The target is glutamyl-tRNA amidotransferase from Candidatus Beckwithbacteria.

Target sequence: MLRAKIREDFLTAYKAKLTTQADALRSIESVLKQVEIDTRKELSDEDVVKILRTELKKREEAIGFYIKGNRKDLADKETFEKELIKTYLPTQMSVEEIAKLVDQAKSQLGDNANFGQLMQKTMTLTAGKADGKTVSEVVKTKLQ

Starting minibinder: SEDEIYLDYQIRRARQMLAVLRRLLRSAPDGDPSTWMRRYLRRAIRRLRKILARIERRRRRRRR

The two are predicted to dock like this:
Amino acid sequence: MLRAKIREDFLTAYKAKLTTQADALRSIESVLKQVEIDTRKELSDEDVVKILRTELKKREEAIGFYIKGNRKDLADKETFEKELIKTYLPTQMSVEEIAKLVDQAKSQLGDNANFGQLMQKTMTLTAGKADGKTVSEVVKTKLQ
Amino acid sequence: SEDEIYLDYQIRRARQMLAVLRRLLRSAPDGDPSTWMRRYLRRAIRRLRKILARIERRRRRRRR
């Protein structure tokens, strides 16, 4: 479970006195904990991924501002945190992985499914891990 | 105390970014086409100030 792995990795980095890594993980841990408190529920892996994608975008924006402000030292710190966050995010699905989900969607919907039905079902199965344009191309290929 | 260290870290990061954003806003060219950039920078500063104020309040409450 992704939530528990992030907590475990933080404790490991903290105990190993890897201060930069521990600080980055603590930042992520604190955001996740705050959402758990606010919603009073445990976060699913899907919930964690959505939160991390938001945190990634914040680092990307910060990097841009620090570069424009001639603060490469601060941009490098944000880049380190950005790259760490990326290690917890699922890789963008390959065409092969998307093709497997299209096949699964066809199996669930039946051989008469049209493009719209397959597209909607496949996008749900990707859980946000695939670009809609890429999925649509794969779906079109499978309908030929 | 770990929470305090984290909150202090977040405050420092927010203040560093605020200083950069304010400098960029001061140096933005007057008139068109810079109106869009100034509006964007002001919006970013306002958002960051709200975040910073929340973090600072949490920090004070943990210190009592």

All structures here are predicted, and every binding verdict is computed from them rather than measured.

Introduced into the starting binder, L21V and R23E are a predicted setback for binding. On the binder's first helix, Val21 still rests against target Phe65, but Glu23 gives up the hydrogen bond Arg23 makes to the backbone of target Gly69. Glutamate cannot replace arginine as a donor, which may explain the loss. The starting design remains the current lead.

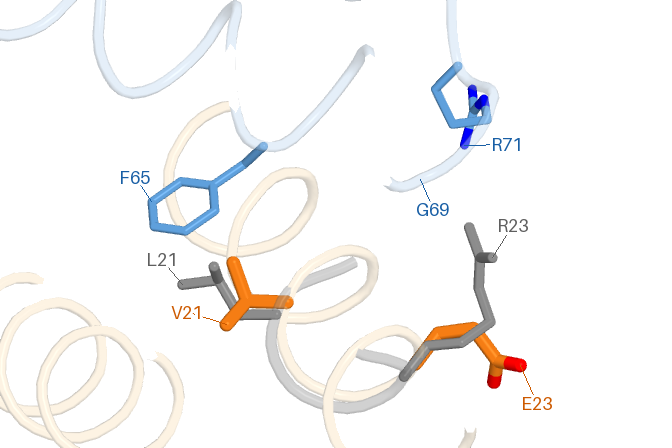
L21V and R23E near target Phe65, Gly69 and Arg71, with old side chains gray, new ones orange and target residues blue. Dashes in these pictures mark polar contacts in a single prediction; the text counts only contacts that most of the models share.

Looking at Q16A with M37F, the computed verdict is favorable. Ala16 only grazes target Leu74, where glutamine makes fuller contact, while Phe37 on the second helix settles against target Lys68, which methionine hardly reaches. A ring along lysine's aliphatic stem is a plausible gain, though neither swap is tested alone. Both carry forward.

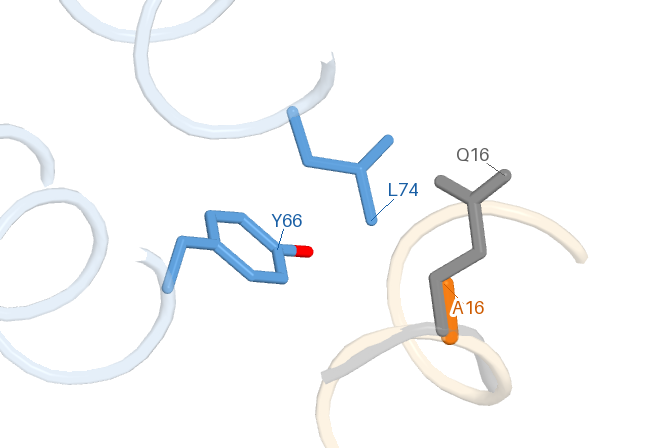
Q16A beside target Tyr66 and Leu74.

Relative to the current lead, F37I with R58I is predicted to disfavor complex formation. The binder loses both Phe37's contact with target Lys68 and Arg58's hydrogen bond to target Gln34. Isoleucine probably lacks the reach for the first, and its side chain cannot make the second. Neither swap is kept.

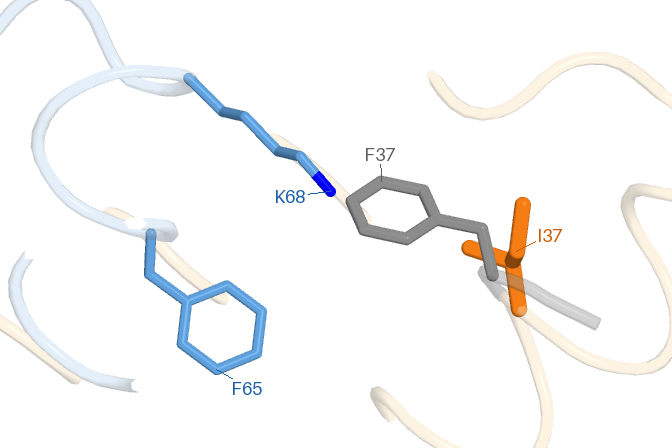
F37I beside target Phe65 and Lys68.

The next round brings D3Q, Y6D and R58K, and this binder is predicted to bind more strongly than the current lead. Asp6 keeps tyrosine's contacts with target Arg26 and Ser27 and now hydrogen-bonds to Ser30; a small carboxylate seems suited to this polar, basic patch. Nearby, binder Ile5 meets target Arg26, binder Tyr9 meets target Asp23, and binder Gln10 hydrogen-bonds to target Ser27. Gln3 makes no lasting contact, and Lys58 only brushes target Gln34. All three swaps stay.

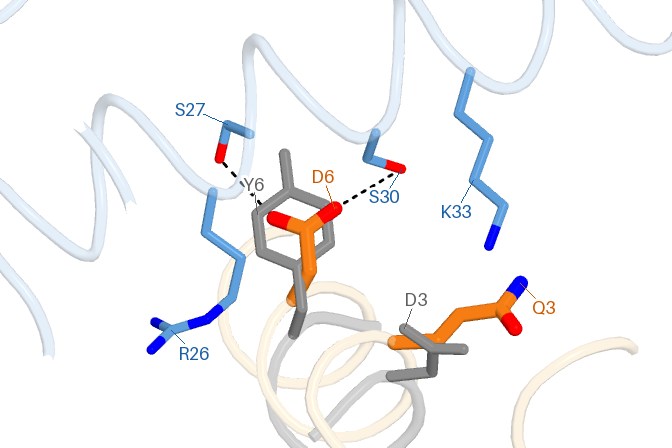
Y6D and D3Q with target Arg26, Ser27, Ser30 and Lys33.

The binder is changed by D6N and Q10V, and a large predicted impairment follows. The variant cannot be placed reliably on the target, so its contacts are unknown. Asparagine removes the charge beside target Arg26, and valine cannot reproduce Gln10's hydrogen bond to target Ser27. Either could matter, and the lead stands.

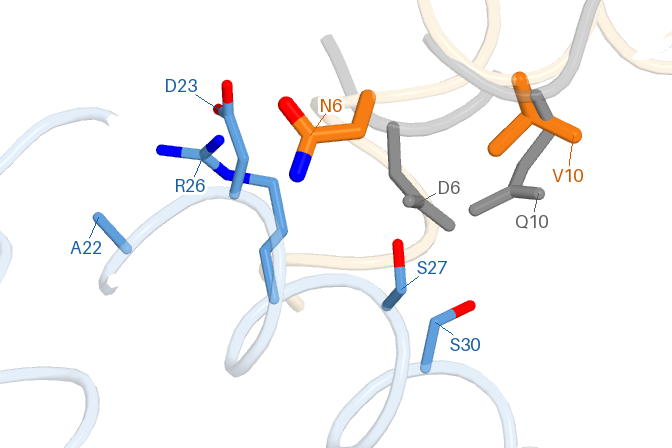
D6N and Q10V overlaid on the earlier pose, near target Arg26, Ser27 and Ser30.

Introduced together, R13D, R23I and L41S are a major setback for modelled binding, leaving no dependable docking. In the lead, Arg13 forms salt bridges with target Glu78 and Glu81 despite the nearby target Arg59, and aspartate would probably repel those acids. The other swaps remove the donor to target Gly69 and a leucine lying against target Phe65. All are dropped.

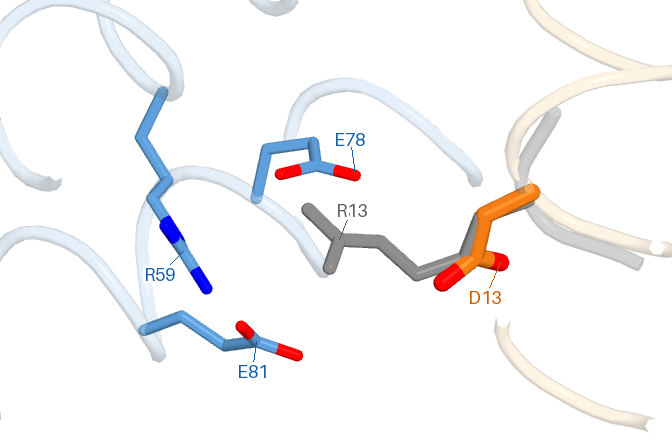
R13D overlaid on the earlier pose, with target Arg59, Glu78 and Glu81.

For L21W with L41A, the predicted verdict is strongly unfavorable. In the lead, these leucines approach target Phe65 from separate helices; the variant has no trustworthy placement. Tryptophan may crowd that ring while alanine leaves a hollow beside it. The lead is unchanged.

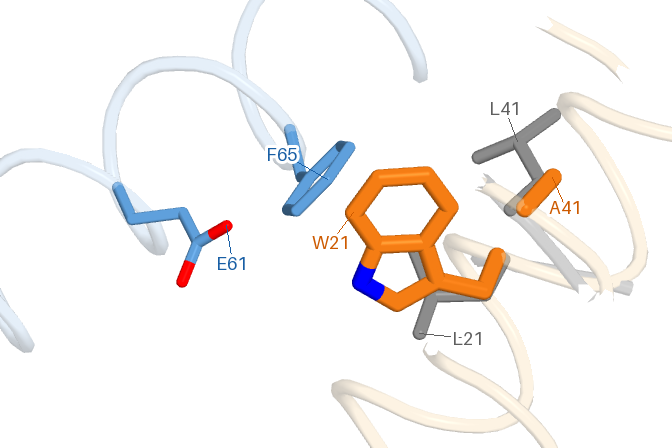
L21W and L41A overlaid on the earlier pose, beside target Glu61 and Phe65.

Relative to the current lead, I5D, R13Y and Y40L strongly disfavor the modelled complex, whose geometry becomes uncertain. Tyr13 lacks the charge to pair with target Glu78 and Glu81, and Leu40 lacks the hydroxyl with which Tyr40 can bond to target Glu61. Asp5 also replaces a hydrophobic contact with target Arg26. The blame cannot be divided, and none is kept.

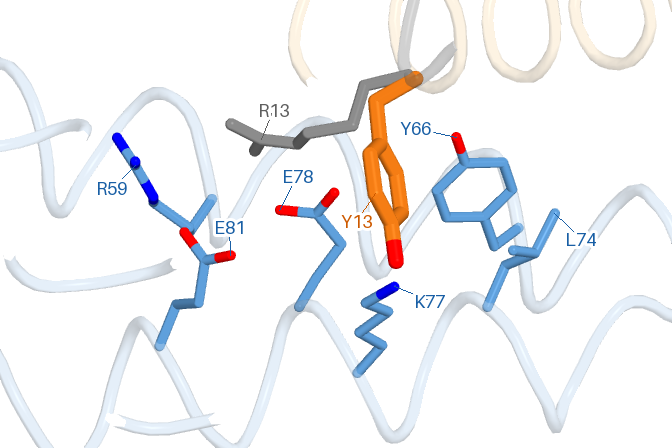
R13Y overlaid on the earlier pose, near target Arg59, Glu78 and Glu81.

With E2Q, V20W and L21F, the binder is expected to bind far more weakly than the current lead, and no clear binding mode emerges. In the lead, Glu2 touches target Phe10 and forms a salt bridge with Arg26, which glutamine cannot do. Binder Val20 and Leu21 sit against target Tyr66 and Phe65, where larger rings may not fit. These swaps are discarded.

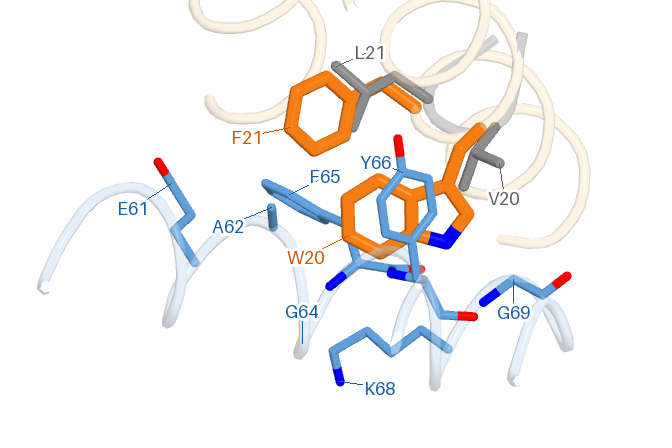
V20W and L21F overlaid on the earlier pose, around target Phe65 and Tyr66.

The binder next takes R13Y and M17F, and what follows is severe impairment of predicted binding, with no reliable placement. The charge facing target Glu78 and Glu81 is again gone. Binder Met17 nestles among target Ala62, Phe65 and Tyr66, a space that may suit a flexible chain better than a rigid ring. The lead holds.

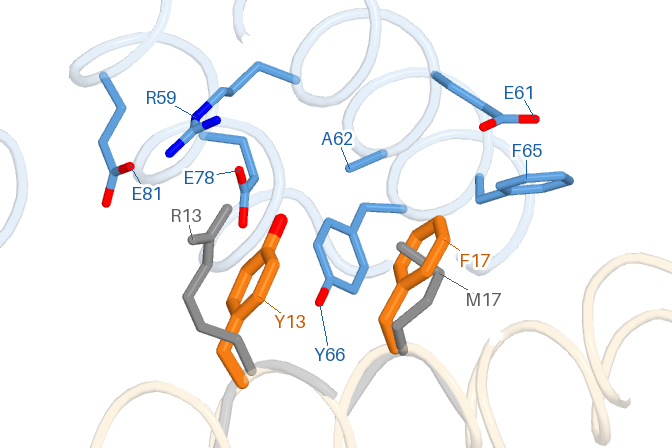
R13Y and M17F overlaid on the earlier pose, with target Ala62, Phe65, Tyr66, Glu78 and Glu81.

Introduced into the lead, M17T and L24Y are a large computed setback, and the docking is unresolved. Short, branched threonine probably underfills methionine's site, while tyrosine may be too bulky where Leu24 meets target Lys68 and Gly69. Neither carries forward.

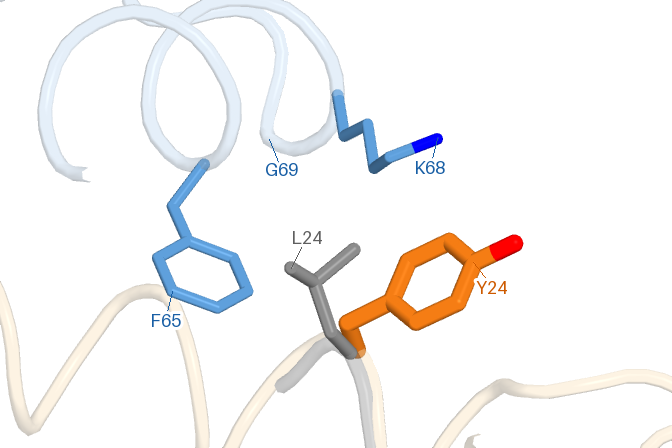
L24Y overlaid on the earlier pose, beside target Phe65, Lys68 and Gly69.

Looking at D6R with Y9W, the modelled verdict is strongly unfavorable. With no credible arrangement for the variant, we can only reason from the lead. Arg6 would put a positive charge beside target Arg26, and Trp9 lacks the hydroxyl that lets tyrosine bond to target Glu81. Both are dropped.

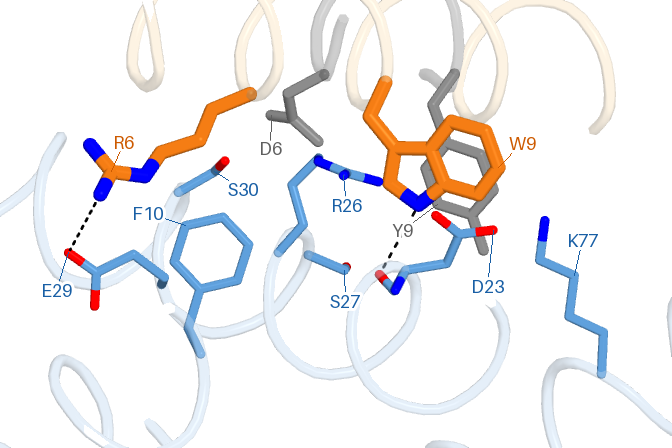
D6R and Y9W with target Asp23, Arg26, Ser27 and Ser30.

Against the current lead, A16P with R23Y is predicted to disfavor complex formation sharply. Tyr23 leans on target Gly69 without arginine's backbone hydrogen bond. Pro16, like alanine, only skims target Tyr66 and Leu74, but proline may distort the helix. That would fit the more distant loss of Glu2's salt bridge to target Arg26 and Gln10's bond to target Ser27. The lead stays.

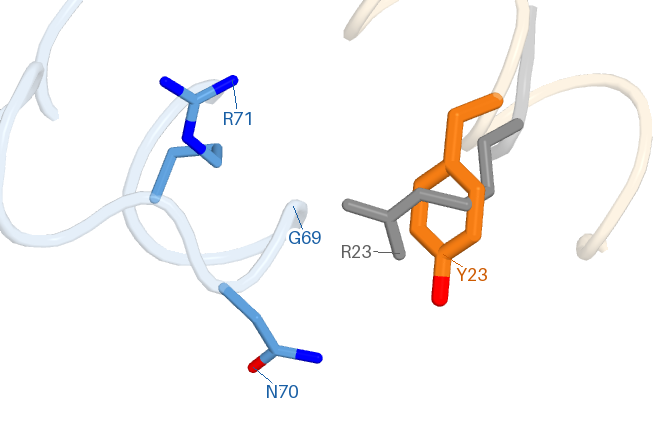
R23Y beside target Gly69, Asn70 and Arg71.

This round tests E2A and L24I, and the binder is predicted to bind much more weakly. Ile24 keeps the contacts with target Lys68 and Gly69 and adds Phe65. Ala2, however, lets go of target Phe10 and Arg26, and binder Gln10 loses its bond to target Ser27. The start of the helix looks the likelier source of trouble, and neither swap is retained.

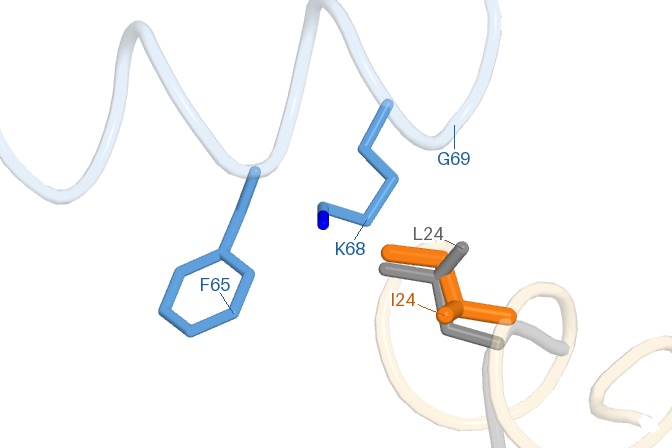
L24I with target Phe65, Lys68 and Gly69.

The binder is changed by L21V and S27N, and predicted binding is enhanced. Val21 maintains contact with target Phe65, while binder position 27 has no stable target partner before or after. Binder Leu24 now reaches Phe65 too, and binder Met17 gains a backbone hydrogen bond to target Tyr66. The smaller valine may let its neighbors settle, and its presence here points to R23E as the first round's liability. Both swaps join the lead.

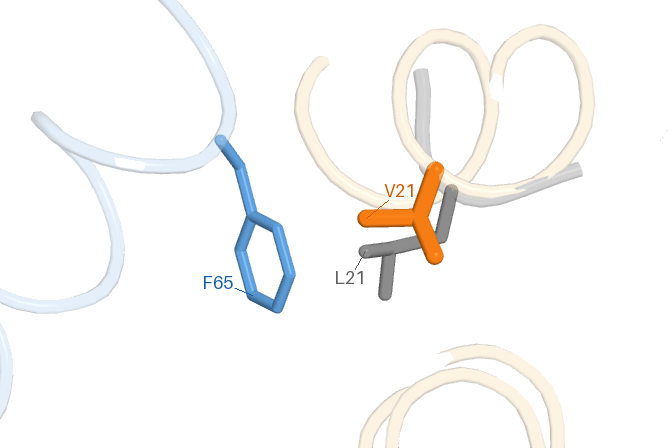
L21V beside target Phe65.

Introduced into this new lead, M17L, K50R and R59Y are a large predicted setback. Leu17 keeps methionine's contacts with target Ala62, Phe65 and Tyr66, and binder positions 50 and 59 remain unengaged. Elsewhere, Gln10 loses its bond to target Ser27, while Asp6 gains a salt bridge to target Arg26. The contacts do not explain so large a drop, and the swaps are set aside.

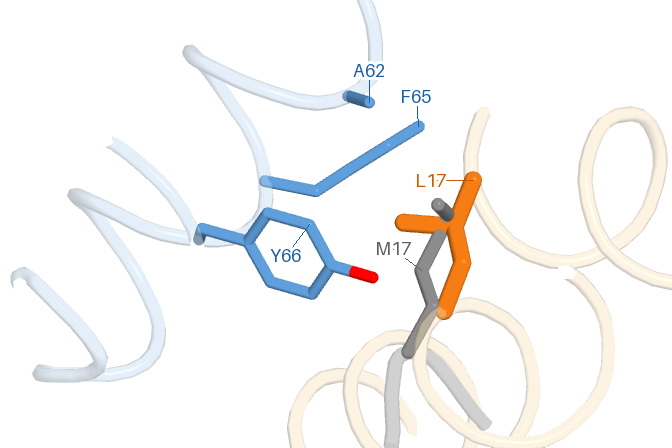
M17L among target Ala62, Phe65 and Tyr66.

The best design overall carries D3Q, Y6D, Q16A, L21V, S27N, M37F and R58K. It has a confidently modelled interface and is predicted to bind far better than the start.

Final sequence: SEQEIDLDYQIRRARAMLAVVRRLLRNAPDGDPSTWFRRYLRRAIRRLRKILARIERKRRRRRR

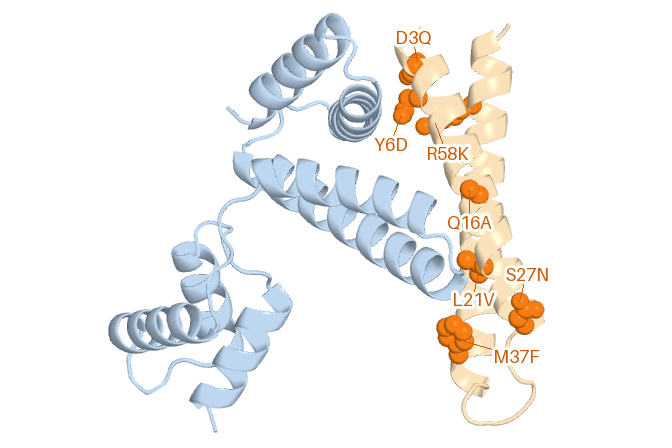
The whole final complex, with the target pale blue, the binder pale orange and side chains that differ from the start as orange spheres.

The predictions favor a closely fitted hydrophobic center around target Phe65 and Tyr66. The binder supplies flexible Met17, small Val20 and Val21, and Leu24 from its first helix, with Tyr40, Leu41 and Ala44 from its second, and aromatic Phe37 against target Lys68.

Around that center, they favor matched polar partners. Binder Arg13 pairs with target Glu78 and Glu81, Tyr9 bonds to target Glu81, Arg23 to the backbone of target Gly69, and Tyr40 and Arg47 to target Glu61. The target's Arg26, Ser27 and Ser30 patch is best served by the binder's acidic Glu2 and Asp6, hydrophobic Ile5 and hydrogen-bonding Gln10.

The predictions argue against replacing binder Arg13, Met17 or Arg23, removing the acids at 2 and 6, putting large rings at 20, 21 or 24, and placing proline mid-helix. Because every round combines swaps, each single-position preference remains an inference.